Student: A tryptophan sits on a helix of our target, a bacterial acylphosphatase, beside a stretch of beta strand. A nanobody is modelled against that surface.

The target sequence is: MTTAIHCLVRGQVQGVGYRAWCQGEAVTRGLSGWVRNRQSGDVETVLAGPSDIVNEMLAALWSGPAGASVSAVEGTPTEERPRGDFHVRPTV

The starting nanobody is: QLQLVESGGGLVQAGGSMRLSCAASGTFFIAPMGWHRQAPGKQRELVAKIFFDDISYDDSVKGRFTISRDNTKNTVYLQMNSLKVEDTAVYYCAAKLSPSGDYGYWGQGTQVTVSS

Predicted starting complex, target first:
């Protein structure tokens, strides 16, 4: 029922408001987790919550905000169990 | 590295049922996946594909086969009912990198043999 997935979003996804958009979408859906930029140019996110809601969010990652051009979404189940809020983390 | 592993194949009588599974190990692309099959002496053909709610089937299996997927578990299934001798083939699980790309990742295949 509840799951957590670690994702990398590749493409033209930095400098277009992706992190703020991702946080907003996750909060609206009641998901926990975090999002950050990677120095590689990717956006990295952990999404945690009910499986069906996480699936909806995964589909949304392909769209992103206006100006984003997503070329790949890579996912891996994770043991991480974020709770409560959805945070923007520092770039790494 | 991404690895796709099929399971569930084997020998079954015509009219029978079989369920194939495709599990990904490691990082997995959240992108279209499909089942393909190759009968002896024939070209590999797409049997069923799935990307979230976008599901389609080859006409030869429509109504008999059902594809399903859980993106959060990186697993794709093919439920095969009312099997026919002509369904005999090696069945491959495949994944795309993106919705518009070609299938770039393939499993090793699992043999399905339907006897009369």
């Amino acid at each position: 029922m509840t799951t957590a997935i670690h994702c990398l979003v590749r493409g033209q996804v930095q400098g277009v408001g992706y992190r703020a958009w991702c946080q907003g979408e996750a909060v609206t859906r009641g998901l926990s987790g975090w999002v950050r930029n990677r120095q590689s140019g990717d956006v990295e996110t952990v999404l945690a919550g009910p499986s069906d809601i996480v699936n909806e969010m995964l589909a949304a990652l392909w769209s992103g905000p206006a100006g984003a051009s997503v070329s790949a979404v890579e996912g891996t189940p994770t043991e991480e169990r974020p709770r409560g809020d959805f945070h923007v983390r520092p770039t790494v | 590295q991404l690895q796709l592993v099929e399971s569930g194949g084997g020998l079954v009588q015509a009219g029978g049922s079989m369920r194939l599974s495709c599990a990904a190990s490691g990082t997995f692309f959240i992108a279209p996946m499909g089942w393909h099959r190759q009968a002896p002496g024939k070209q590999r053909e797409l049997v069923a594909k799935i990307f979230f709610d976008d599901i389609s089937y080859d006409d030869s299996v429509k109504g008999r086969f059902t594809i399903s997927r859980d993106n959060t578990k990186n697993t794709v299934y093919l439920q095969m009912n009312s099997l026919k001798v002509e369904d005999t083939a090696v069945y491959y699980c495949a994944a795309k990198l993106s919705p518009s790309g070609d299938y770039g990742y393939w499993g090793q295949g699992t043999q399905v043999t339907v006897s009369s």

How should I read the comparisons?

Tutor: Every complex is a computed model, so structures and binding outcomes alike are predictions, not measurements. Each mutant is compared with the baseline, the best design so far. Numbering is sequential along each chain, with no antibody scheme.

Student: In the binder's CDR1, Gly26 just grazes the target's Gly75 and Thr76. What does Gly26Asn do?

Tutor: Predicted affinity decreases sharply. The mutant has no reliable placement on the target, so contacts cannot tell us why.

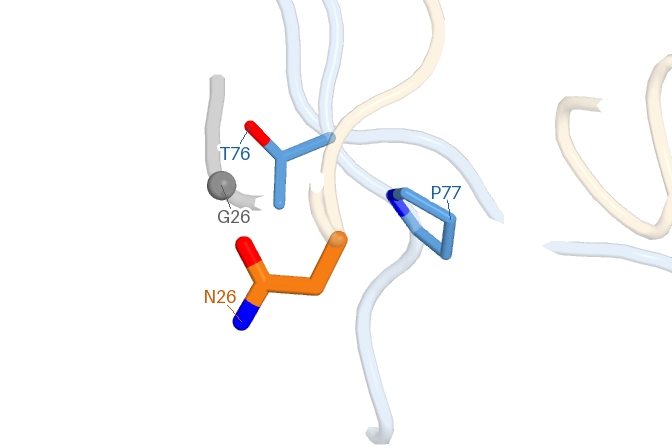
Gly26Asn laid onto the baseline pose, with the old residue gray, the new one orange and target Thr76 and Pro77 blue. In every panel, a dashed line is a polar contact in that particular model; the description keeps to bonds found in a majority of the models.

Student: Pro99 in CDR3 rests against that target tryptophan, Trp62. How about Pro99Ser?

Tutor: Computed binding goes far down, and no convincing complex emerges. Proline's ring probably offers the indole a nonpolar surface that serine lacks.

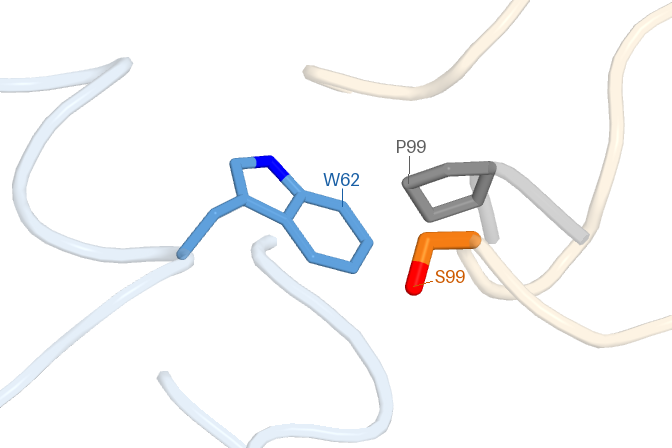
Pro99Ser beside target Trp62.

Student: Thr27 in CDR1 leans on the target's Glu74. What happens with Thr27Asn?

Tutor: It ranks lower, with an uncertain pose. Both residues are polar, but threonine's branched shape may better support an extended backbone along the target strand.

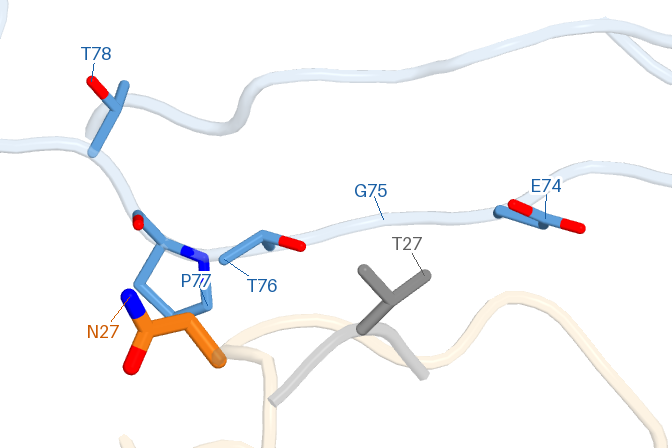
Thr27Asn laid onto the baseline pose, along target Glu74 through Thr78.

Student: The binder's Phe29 also lies against target Glu74. And Phe29Trp?

Tutor: The predicted effect is strongly negative, and the binding mode is unresolved. The larger ring system may not fit where phenylalanine does.

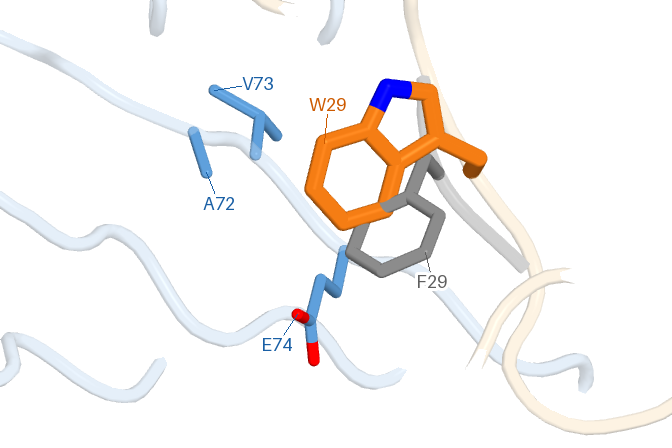
Phe29Trp with target Ala72, Val73 and Glu74.

Student: Back at the proline touching target Trp62, what about Pro99Val?

Tutor: That is expected to hurt. There is no dependable pose, but the result suggests that being nonpolar is insufficient. Proline's restraint on the loop may matter too.

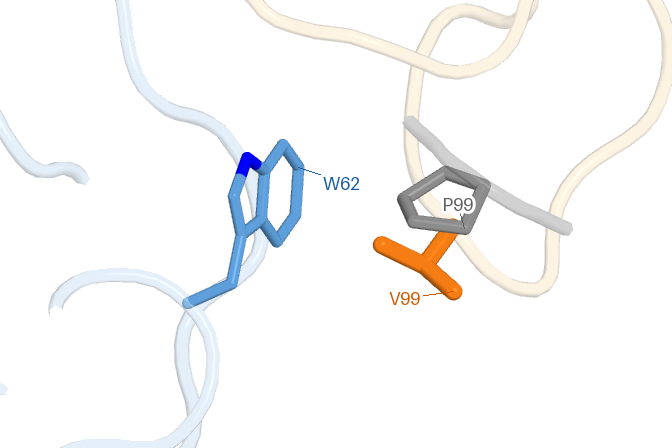
Pro99Val beside target Trp62.

Student: Phe28 in CDR1 shares a backbone-to-backbone hydrogen bond with target Gly75. How does Phe28Gln fare?

Tutor: It ranks far lower and cannot be placed with confidence. Glutamine has the same backbone groups, so the phenyl ring presumably helps hold this segment in position.

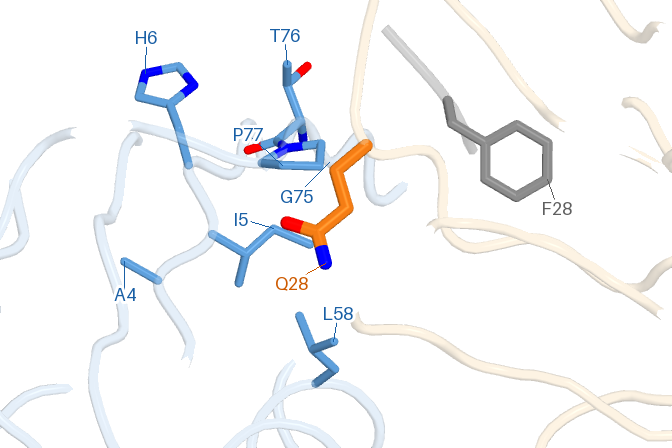
Phe28Gln laid onto the baseline pose, near target Ile5, Leu58, Gly75 and Pro77.

Student: What if Phe29Ile replaces the ring lying against target Glu74?

Tutor: Predicted affinity decreases, and the docking is uncertain. Isoleucine is hydrophobic too, but may not reproduce a flat ring's fit against the glutamate.

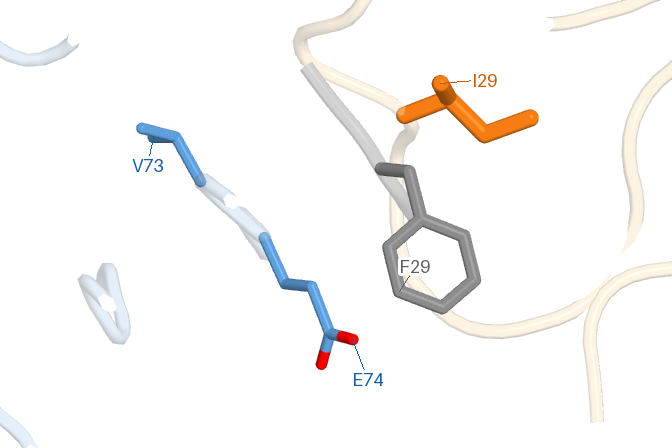
Phe29Ile with target Val73 and Glu74.

Student: And Phe28Met, at the residue bonded to target Gly75?

Tutor: Computed binding goes down, again without a trustworthy pose. The loss is smaller than with glutamine, perhaps because methionine retains some of phenylalanine's nonpolar bulk.

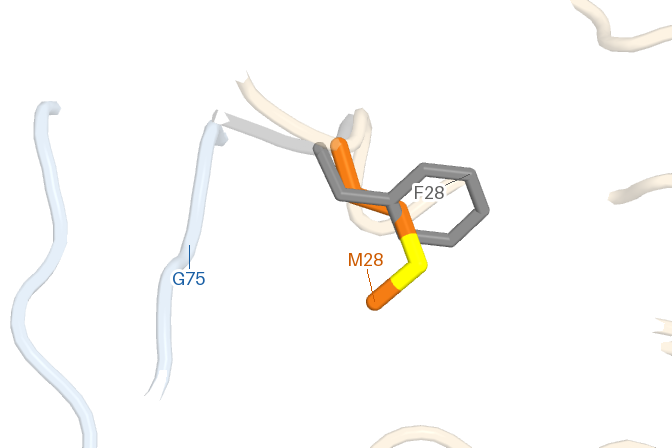
Phe28Met beside target Gly75.

Student: Leu97 in CDR3 only brushes the target's Trp62 and Ala72. What does Leu97Ser do?

Tutor: Predicted affinity increases greatly, and this mutant becomes the baseline. Ser97 keeps just a faint contact with Ala72, while the binder's Thr27 gains a hydrogen bond to target Thr76. Removing a bulky, little-used side chain may let the loops settle better, though the local contacts do not explain so large a gain.

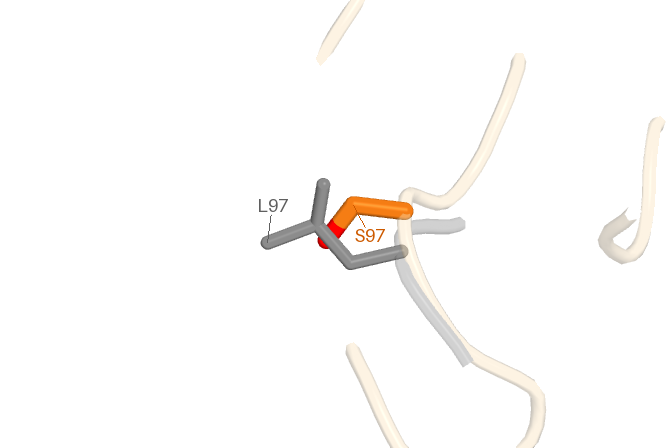
Leu97Ser, with no target residue close enough to draw.

Student: With Ser97 in place, binder Gly26 lightly touches target Gly75 and Pro77. How does Gly26Asn fare here?

Tutor: It ranks higher, so the baseline now carries Gly26Asn/Leu97Ser. Asn26 only skims target Gly75, Thr76 and Pro77. Elsewhere, binder Ile30 gains packing against Gly75, and binder Asn71 gains a backbone hydrogen bond to target Asn55. The binder's Thr27 and Phe28 lose their packing against Glu74 and Thr76, respectively. The same substitution is expected to hurt the starting design, so its value apparently depends on position 97.

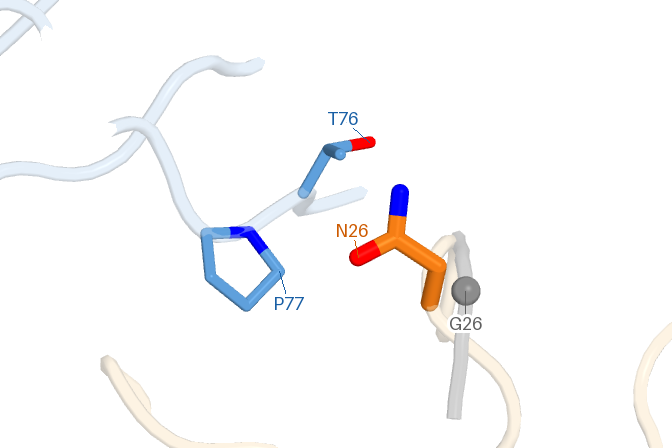
Gly26Asn near target Thr76 and Pro77.

Student: Ile30 in CDR1 nestles against target Leu58, Val73 and Gly75, and its backbone hydrogen bonds to Trp62 and to the backbone of Val73. What about Ile30Val?

Tutor: Computed binding goes down steeply. Valine keeps the hydrogen bonds and the contacts with Leu58 and Val73, but no longer packs against Gly75. Being one carbon smaller, it probably leaves the space between helix and strand underfilled.

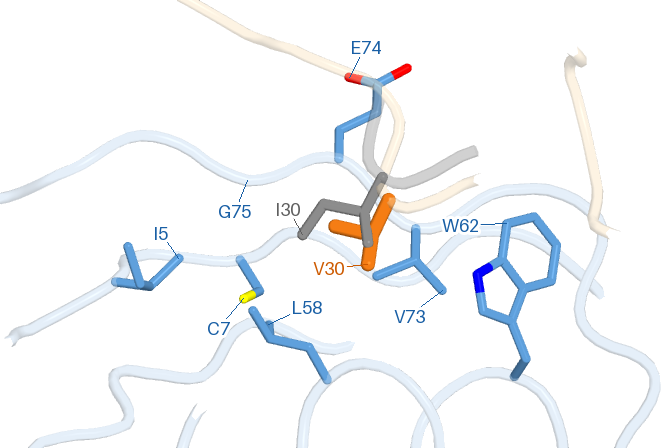
Ile30Val among target Leu58, Trp62, Val73 and Gly75.

Student: The binder's Thr27 now hydrogen bonds to target Thr76. What follows from Thr27Gly?

Tutor: It is expected to hurt badly, and the model settles on no clear arrangement. Glycine removes the hydroxyl and frees the backbone, either of which could unsettle CDR1.

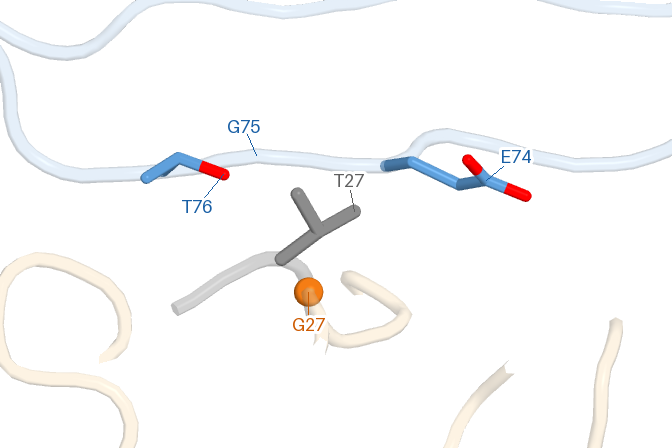
Thr27Gly with target Glu74, Gly75 and Thr76.

Student: Pro99 still rests on target Trp62. What does Pro99Ser do on this baseline?

Tutor: The predicted effect is negative. The pose shifts, with Ser99 touching target Trp62 and Val70 and hydrogen bonding to Val70's backbone through both its backbone and its side chain. In CDR1, Asn26 gains a hydrogen bond to target Glu74, Phe28 meets Thr76, and Phe29 moves from Glu74 to Ala72. However, binder Thr27 loses its bond to Thr76, and Ile30 its bond to Trp62. The new contacts apparently do not repay those lost.

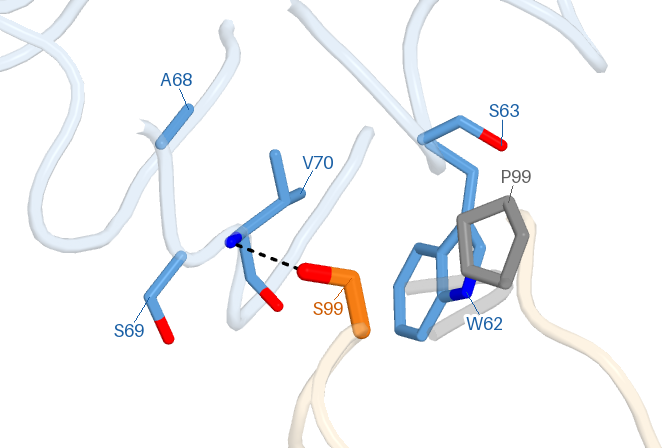
Pro99Ser with the old binder laid onto the new pose, near target Trp62, Ser69 and Val70.

Student: Ser56 in CDR2 has no lasting contact with the target. And Ser56Thr?

Tutor: Predicted affinity is about the same, and the baseline keeps serine. Threonine makes no steady contact either, which probably explains the indifference.

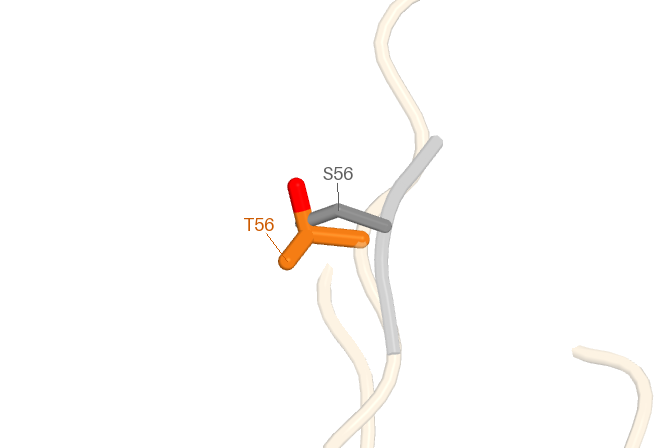
Ser56Thr, with no target residue near enough to show.

Student: What about Pro99Phe, at the contact with target Trp62?

Tutor: It ranks much lower, with no credible pose. Aromatic rings can stack, but this one may be too bulky here, and proline's rigidity is gone.

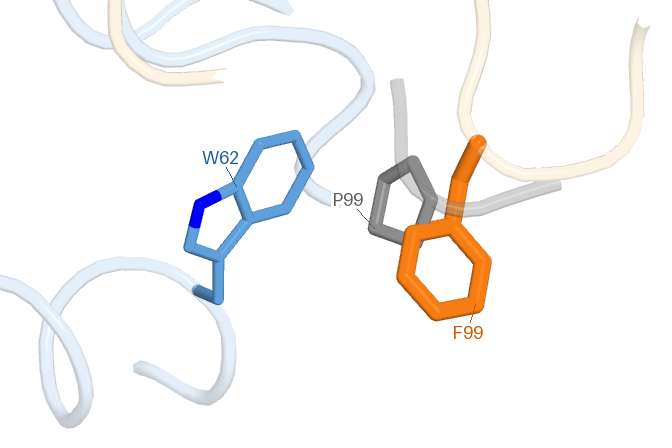
Pro99Phe laid onto the baseline pose, beside target Trp62.

Student: Phe29 still lies on target Glu74. How does Phe29Ile do on this baseline?

Tutor: Predicted affinity decreases markedly. Ile29 loses the Glu74 contact and merely grazes target Val73, while binder Asn71 trades its backbone hydrogen bond to target Asn55 for packing. Together with the tryptophan result, this suggests that both the size and the shape of phenylalanine matter.

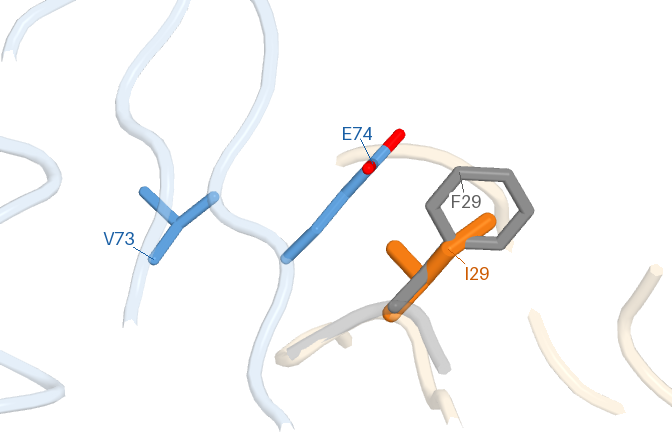
Phe29Ile beside target Val73 and Glu74.

Student: And Pro99Trp, replacing the proline against target Trp62?

Tutor: Computed binding goes far down, leaving the pose in doubt. Serine, valine, phenylalanine and tryptophan all rank below proline, which points to a need for its compact, rigid ring.

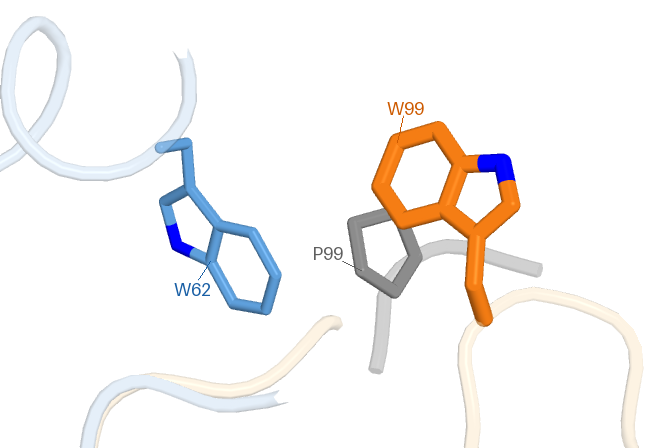
Pro99Trp laid onto the baseline pose, next to target Trp62.

Student: Tyr103 in CDR3 makes no consistent target contact. What does Tyr103Phe do?

Tutor: The predicted effect is positive, and the substitution joins the baseline. Phe103 has no steady target contact either, so the interface offers no explanation. Losing the hydroxyl might alter how CDR3 sits on the nanobody.

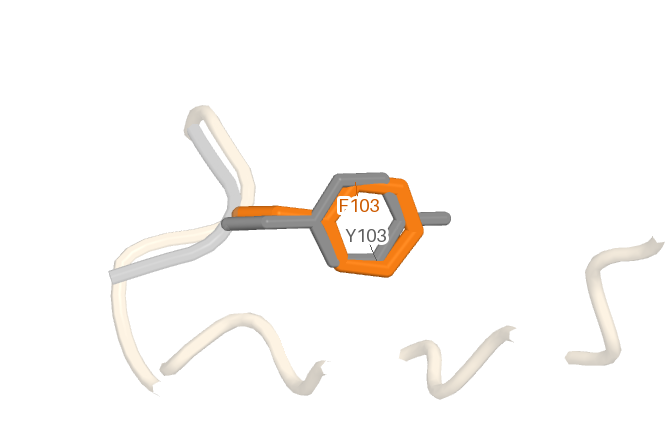
Tyr103Phe, with no target residue within drawing range.

Student: Which design ranks highest overall?

Tutor: Gly26Asn/Leu97Ser/Tyr103Phe, which ranks far above the start and has a confidently predicted interface.

Its sequence is: QLQLVESGGGLVQAGGSMRLSCAASNTFFIAPMGWHRQAPGKQRELVAKIFFDDISYDDSVKGRFTISRDNTKNTVYLQMNSLKVEDTAVYYCAAKSSPSGDFGYWGQGTQVTVSS

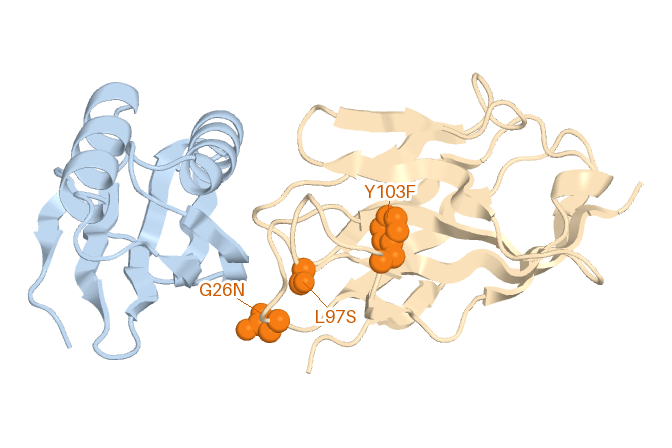
The whole final complex, with the target pale blue, the binder pale orange and the Gly26Asn/Leu97Ser/Tyr103Phe side chains as orange spheres.

Student: So what does this target want from a binder?

Tutor: The predictions favor a CDR1 that pairs with the target strand, backbone to backbone, from Phe28 to Gly75 and from Ile30 to Val73. In that loop they prefer threonine at 27 to bond with target Thr76, phenylalanines at 28 and 29 to cover Pro77 and Glu74, and isoleucine at 30 to fill the space by Leu58.

Along the target helix, the binder's Phe51 and Pro99 set rings against Trp62, and its Phe52 covers Leu58 and Ala59. Framework Asp70 and Asn71 hydrogen bond to target Asn55, while framework Thr72 meets Thr3, Ile5 and Val54. These CDR2 and framework roles rest on the modelled structure alone.

At the margins, the predictions favor a small serine at binder position 97 and, alongside it, asparagine at 26 and phenylalanine at 103. They argue against replacing Thr27 or Pro99, shortening Ile30, or exchanging the CDR1 phenylalanines, even for other hydrophobic residues.